Scientist: The target is a phage protein from Clostridium botulinum, possibly just one domain of it, and the binder is an antibody Fv.

Target: MNMKKCTYVAILTQDLECGGYCITFPDFKGCITEGDDIADAYYMAHDALELHLTGMLEDGDEIPSPTDLKDIKLEKGQYTMIVQVEV

Starting antibody: VH: EVQLQQSGPELVKPGASVKMSCKASGYTFTKFYMHWVKQKPGQGLEWIGFINPGYGLTKYNEKFKGKATLTSDKSSSTAYMELSSLTSKDSAVYYCARIQPFGRPNHYWGQGTTLTVSS VL: DVLMTQTPLSLPVSLGDQASISCRSSQSLLGYDGVNLLEWYLQKPGQSPKLLIYKATIRKSGVPDRFSGSGSGTDFTLKISRVEAEDLGVYYCFQYLNNTVTFGGGTKLEIK

Structure prediction before any mutation:
């Protein structure tokens, strides 16, 4: 079976009390993780998205269309990352 | 059908190391985390950590850092756990488990590997 | 780290009794989607743990309806309306947030 590339936006929110970043996905409200710094956040976001999507596919869930980056409204202290996984 | 087959029981002396295995089948090994869990006789479940076999990412319960080392072999779809500097406190049943986060219910457990550390 | 406290540690019952098991977490298990990420497992002697309840309230397929889960945030309860012999064993609550897993200490359901 051919691997399918899926691309979604992750939102990184800096946790000022604990350090690091909380990572959420607008298209997957239950897909949440965290990273210790920006570089770690990238890998954690990729792993979380891949695991979430793979679980959805195994369970037969519909995969939502990605929210366009331009439609993301960021709050103060937030960043975006573009995350691509193969599933 | 998803299956996790663990290696057989181990009887070892204090101070030694042991490496036990968990062979996965029925799913794409690299796409799910593999967790390890300790259970001493008559006691509760204690999370050791996980490995992401796809990228080698590991995370450990702080209590087991320096005690447990998690590895995997993609070609054989096998996860491994090595326990070092064994003492009688390490005598337990050890489970591997494919546990999903995010509220998903389909979790799969191995049958457990019994480790006995005896002088 | 999320701490999970179960009470009681031992719950002696007669068959047919109601049973109630409490679990408290040190942090809220309520996700951004409004879903409580709390699970309940049963481990029978000599077996690996088996999932009973996920998302705090949803029974896994094949689990009898005498099992029910309730609660939100940090306080959760598993109830068994009429205990049967097959229900005996150790019950664990469980959380899996932020790539970290914690089990509660366990509650042994046993015959008086």
């Amino acid at each position: 079976m051919n691997m399918k590339k899926c691309t979604y936006v992750a939102i990184l929110t800096q946790d000022l009390e604990c350090g690091g970043y909380c990572i959420t996905f607008p298209d997957f409200k239950g897909c949440i993780t965290e990273g210790d710094d920006i570089a770690d956040a990238y890998y954690m976001a990729h792993d979380a998205l891949e695991l979430h999507l793979t679980g959805m596919l195994e369970d037969g869930d519909e995969i939502p269309s990605p929210t366009d980056l331009k439609d993301i409204k960021l709050e103060k202290g937030q960043y975006t990352m573009i995350v691509q996984v193969e599933v | 059908e998803v299956q996790l087959q663990q290696s057989g029981p181990e009887l070892v002396k204090p101070g030694a190391s042991v490496k036990m295995s968990c062979k996965a089948s029925g799913y794409t090994f690299t796409k799910f985390y593999m967790h390890w869990v300790k259970q001493k006789p008559g006691q509760g479940l204690e999370w050791i950590g996980f490995i992401n076999p796809g990228y080698g990412l590991t995370k450990y319960n702080e209590k087991f850092k320096g005690k447990a080392t998690l590895t995997s072999d993609k070609s054989s779809s096998t996860a491994y756990m090595e326990l070092s500097s064994l003492t009688s406190k390490d005598s337990a049943v050890y489970y591997c488990a494919r546990i999903q986060p995010f509220g998903r219910p389909n979790h799969y457990w191995g049958q457990g590997t019994t480790l006995t550390v005896s002088s | 780290d999320v701490l999970m406290t179960q009470t009681p540690l031992s719950l002696p019952v007669s068959l047919g009794d109601q049973a109630s098991i409490s679990c408290r977490s040190s942090q809220s298990l309520l996700g951004y989607d409004g879903v409580n990420l709390l699970e309940w497992y049963l481990q029978k002697p000599g077996q690996s743990p088996k999932l009973l309840i996920y998302k705090a309230t949803i029974r896994k397929s094949g689990v009898p309806d005498r099992f029910s889960g309730s609660g939100s945030g940090t306080d959760f309860t598993l109830k068994i309306s009429r205990v049967e012999a097959e229900d005996l064993g150790v019950y664990y609550c469980f959380q899996y947030l932020n790539n970290t897993v914690t089990f509660g200490g366990g509650t042994k359901l046993e015959i008086k």

What is the site like?

Colleague: Numbering each chain sequentially, it centres on the target's helical stretch from D40 to D59, where acidic residues surround nonpolar ones such as L51. A loop and strand spanning K29 to E34 lie alongside. All structures and binding effects here are computed and would need testing in the laboratory.

Scientist: What do heavy K31W and light N98R do together?

Colleague: Predicted binding is reduced. Heavy K31 forms a salt bridge with target E50, which tryptophan cannot do, and light N98 hydrogen-bonds to target E34. The mutant has no reliable pose, so its new contacts are unknown.

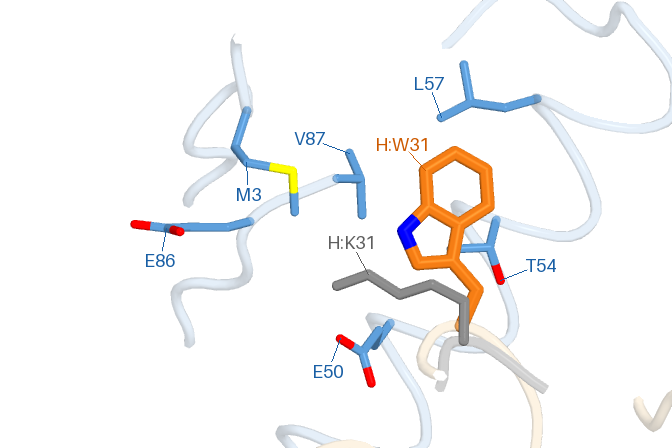
Heavy K31W near target E50, T54 and E86, with the old side chain gray, the new one orange and target residues blue. Here and below, any dashes link polar atoms that lie close in one sampled model; the discussion ignores those that don't recur across predictions.

Scientist: And heavy F102V with light D33S?

Colleague: They are predicted to diminish binding sharply. The phenylalanine, in CDR-H3, rests against target C31, A48 and H52, and the aspartate against target K29. Both side chains shrink, but the pose is too uncertain to show which matters.

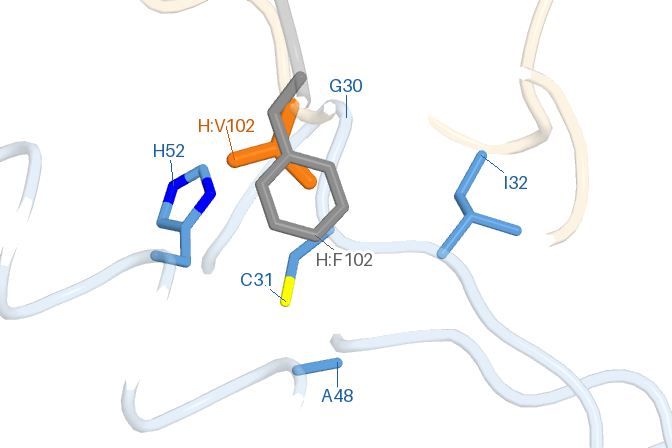
Heavy F102V near target C31, A48 and H52.

Scientist: What about heavy Y55H, in CDR-H2?

Colleague: Predicted binding is improved. Tyrosine lies against target H46, whereas histidine hydrogen-bonds to target E50. A compact ring that donates a hydrogen bond plausibly suits this acidic helix. This mutant becomes the template.

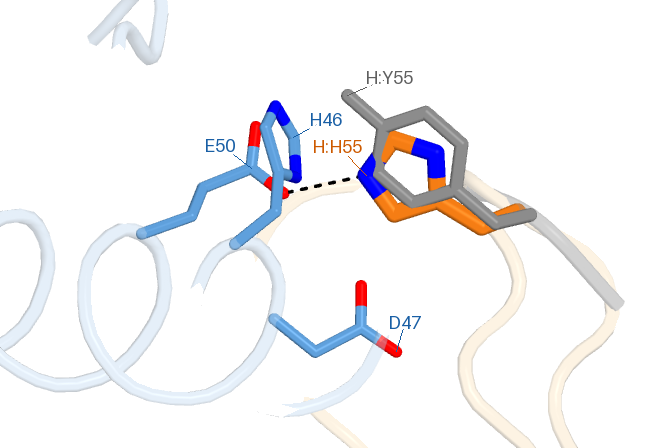
Heavy Y55H near target H46, D47 and E50.

Scientist: How does heavy F102M compare with that?

Colleague: It is predicted to bind more weakly. The flexible methionine contacts target G30 in place of the ring's three partners, apparently a poor exchange. Light Y32 also replaces light D33 against target K29.

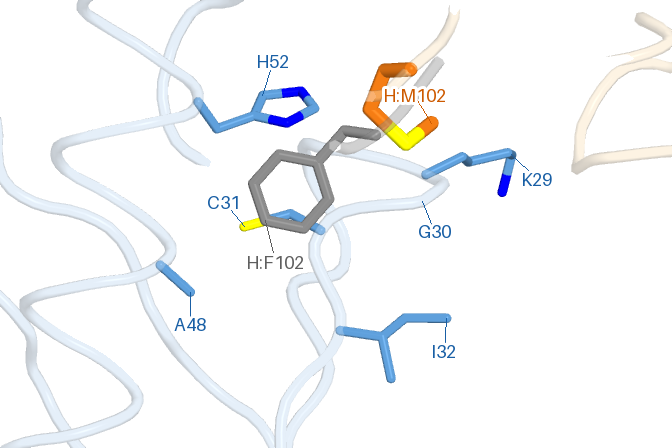
Heavy F102M near target G30, C31, A48 and H52.

Scientist: Heavy K31V with light D33K?

Colleague: Predicted binding is greatly reduced. Valine cannot pair with target E50, and the new lysine puts positive charge near target K29. Either could hurt, though no dependable pose emerges.

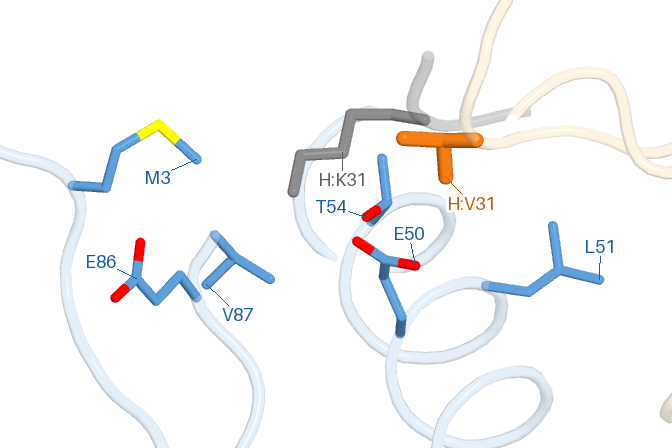
Heavy K31V near target E50, T54 and E86.

Scientist: Suppose heavy R104K accompanies light D33S.

Colleague: That mutant is predicted to bind far more weakly. Heavy R104 lies over target G55 and M56 and forms salt bridges with D59 and D61. Lysine keeps the charge but lacks arginine's broad, forked tip. Its placement is unresolved, and the serine may also contribute.

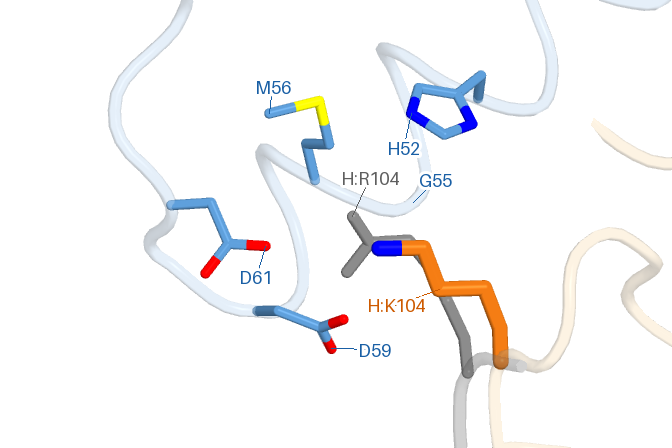
Heavy R104K near target G55, M56, D59 and D61.

Scientist: What happens with heavy P101A and F102N?

Colleague: Predicted binding is much reduced, with no trustworthy pose. The proline contacts target L51 and restrains the backbone. Alanine may loosen the loop, while asparagine brings a polar group near target A48.

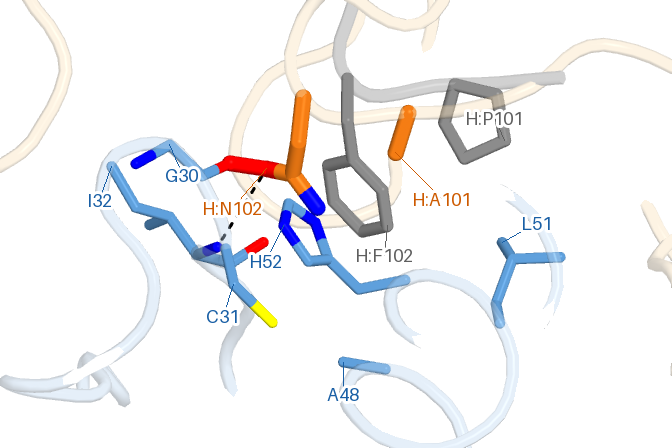
Heavy P101A and F102N near target A48, L51 and H52.

Scientist: And heavy Y33N with heavy P101W?

Colleague: These are predicted to diminish binding greatly. Both original residues rest on target L51. Asparagine offers less nonpolar surface and tryptophan may crowd the space, but the modelled complex is too uncertain to tell.

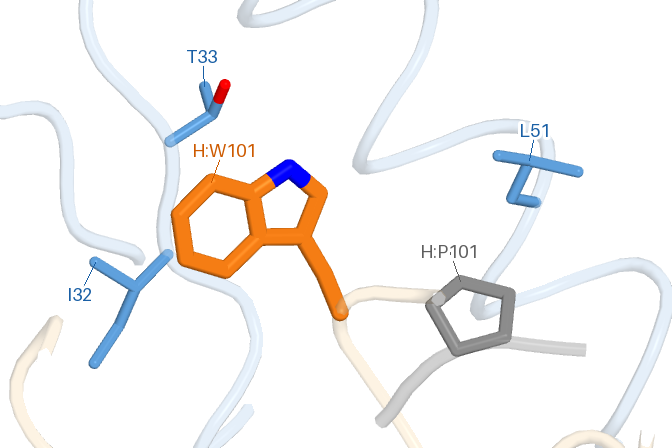
Heavy P101W near target I32, T33 and L51.

Scientist: How about heavy K31T and R104M?

Colleague: The pair is predicted to bind much more weakly. Neutral side chains cannot keep the salt bridges to target E50, D59 and D61. That is a likely cause, although the new contacts are unclear.

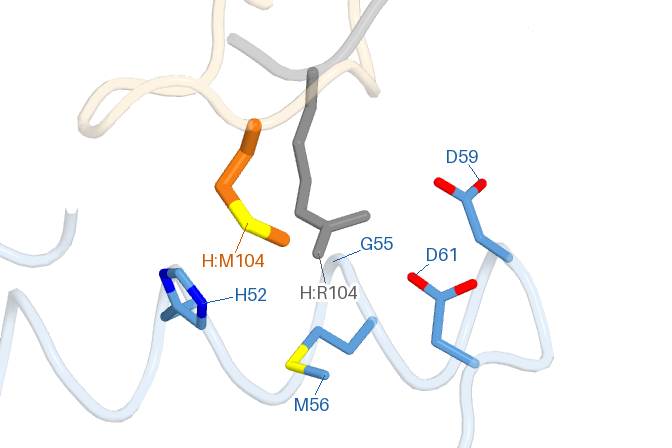
Heavy R104M near target M56, D59 and D61.

Scientist: Heavy F102L with R104Y?

Colleague: Predicted binding is strongly reduced. Leucine contacts target A48 and L51 but misses C31 and H52. Tyrosine still covers target G55 and M56 and hydrogen-bonds to D61, yet both salt bridges are gone. Heavy P101 also leaves target L51, so several losses could add up.

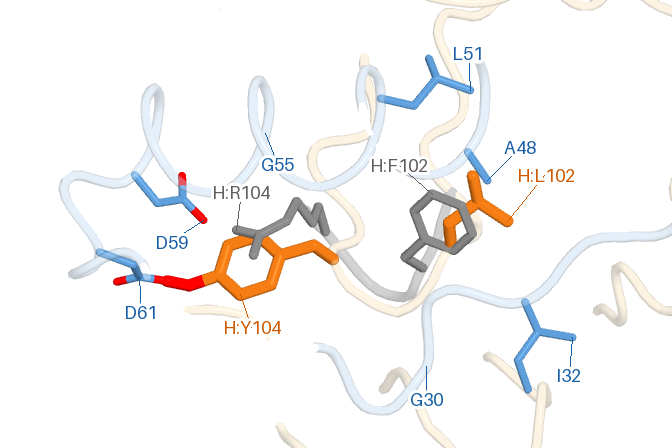
Heavy F102L and R104Y near target A48, L51, D59 and D61.

Scientist: And heavy K31Y with R104S?

Colleague: They are predicted to diminish binding severely, leaving no credible pose. Both side chains can hydrogen-bond, but neither supplies the positive charge that faces the target's acids in the template.

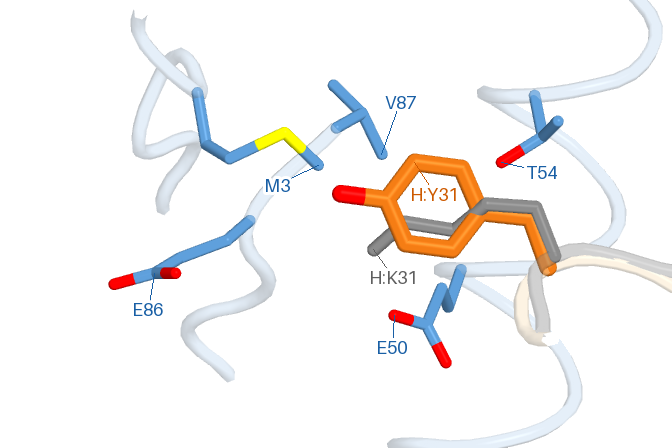
Heavy K31Y, laid onto the template's pose, near target E50, T54 and E86.

Scientist: What do heavy L57R and light N98S do?

Colleague: They are predicted to boost binding. The leucine only grazes target D47, whereas arginine forms a salt bridge with D40 and lies against Y43. Light position 98 makes only slight contact before and after, and heavy H55 switches its hydrogen bond from target E50 to D47. The added charge is a plausible explanation, though neither change is tested alone. Both enter the template.

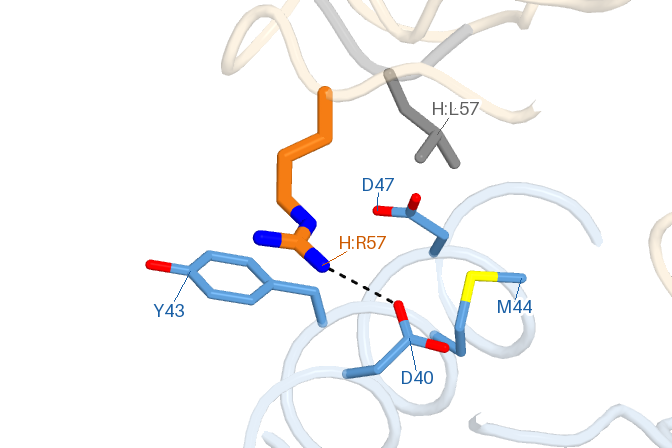
Heavy L57R near target D40, Y43 and D47.

Scientist: What about heavy F102G with light G31V?

Colleague: This mutant is predicted to bind more tightly. Glycine gives up the ring's packing and merely brushes target G30. Valine, in CDR-L1, adds faint contact with target K29 and I32, and heavy H55 settles against target H46 and D47, losing its hydrogen bond to the latter. These contacts hardly explain the gain. Glycine may let the loop relax, but the valine could be responsible. Both changes carry forward.

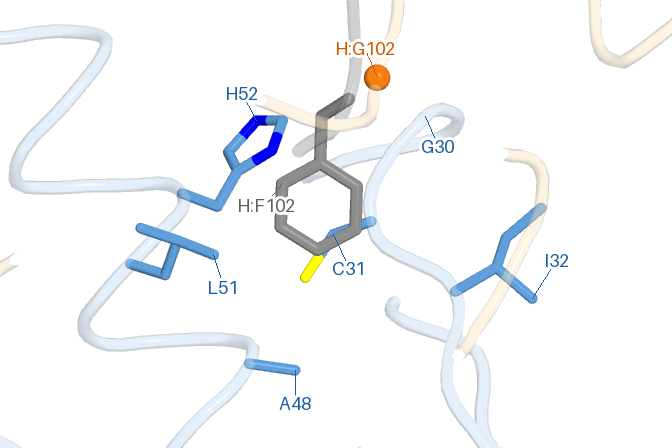
Heavy F102G near target G30, C31, A48 and H52.

Scientist: Then heavy G102R?

Colleague: Predicted binding is markedly reduced. Arginine reaches target I32 but finds no salt bridge, while heavy F32 loses target E58 and heavy H55 loses its packing. A long, charged side chain here seems to unsettle the fit elsewhere.

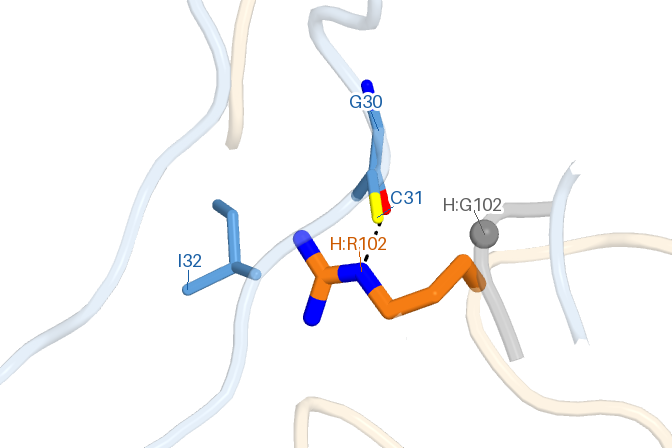
Heavy G102R near target G30, C31 and I32.

Scientist: Heavy F32L with F50Y?

Colleague: The mutant is predicted to bind far more weakly. Leucine keeps target L51 and T54 but loses E58. Tyrosine, like phenylalanine, only skims target M44. Heavy H55 loses its packing and trades a hydrogen bond with target E50 for one with D47. Either change could be responsible.

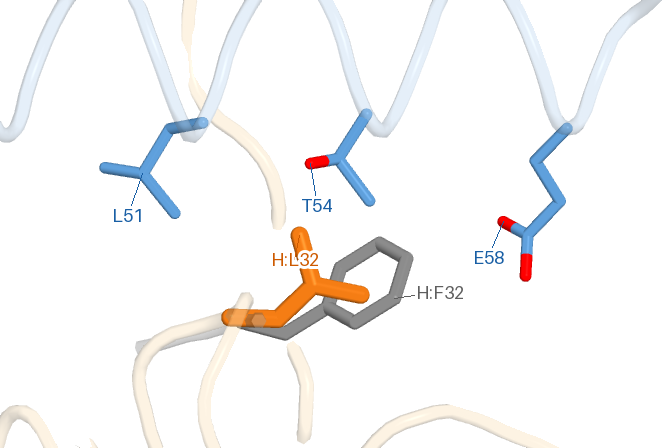
Heavy F32L near target L51, T54 and E58.

Scientist: And heavy Q100L?

Colleague: Predicted binding is essentially unchanged. Both side chains rest on target L51, so extra hydrophobicity seems to add little. The template keeps glutamine.

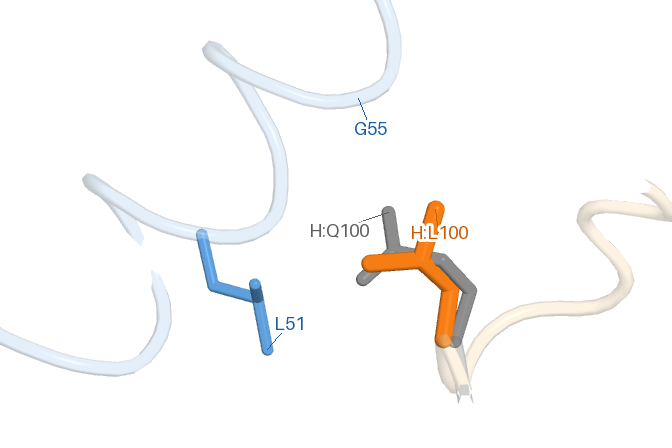
Heavy Q100L near target L51 and G55.

Scientist: What does heavy F50I do?

Colleague: It is predicted to diminish binding substantially. The faint contact with target M44 disappears, which seems too little to explain the effect. Heavy H55 again loses target H46 and shifts its hydrogen bond from E50 to D47, so the phenylalanine may help position CDR-H2.

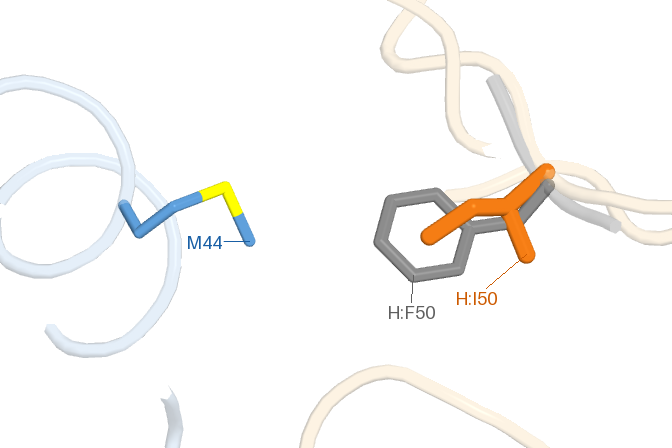
Heavy F50I near target M44.

Scientist: Which design is best overall?

Colleague: The one with heavy Y55H, L57R and F102G and light G31V and N98S. Its modelled interface is confident, and it is predicted to bind far more tightly than the starting antibody.

Final antibody: VH: EVQLQQSGPELVKPGASVKMSCKASGYTFTKFYMHWVKQKPGQGLEWIGFINPGHGRTKYNEKFKGKATLTSDKSSSTAYMELSSLTSKDSAVYYCARIQPGGRPNHYWGQGTTLTVSS VL: DVLMTQTPLSLPVSLGDQASISCRSSQSLLVYDGVNLLEWYLQKPGQSPKLLIYKATIRKSGVPDRFSGSGSGTDFTLKISRVEAEDLGVYYCFQYLSNTVTFGGGTKLEIK

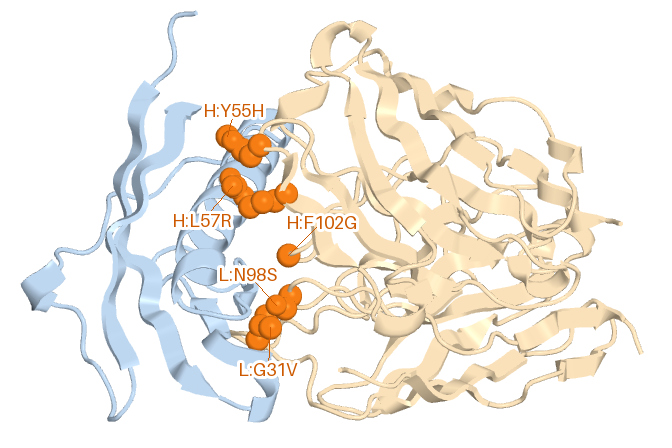
The final complex, with the target pale blue, the antibody pale orange and changed side chains as orange spheres.

Scientist: So what does this target want from a binder?

Colleague: The predictions favor positive charges facing its acids. In the final model, heavy K31 pairs with target E50, heavy R57 now with D47, heavy K59 with D36 and D40, heavy R98 with E58, and heavy R104 with D59 and D61. Heavy N52, H55 and N106 add hydrogen bonds to the target's acids, while light N99 bonds to its strand at T33 and E34.

Target L51 appears to want close packing, supplied by the rings of heavy F32, Y33 and P101, with glutamine or leucine at heavy 100. The predictions also favor phenylalanine at heavy 50, and glycine at heavy 102 when paired with light V31.

They argue against isoleucine at heavy 50 and methionine or arginine at heavy 102. Replacing heavy K31, P101 or R104, or light D33, also looks risky, though that evidence comes only from paired changes.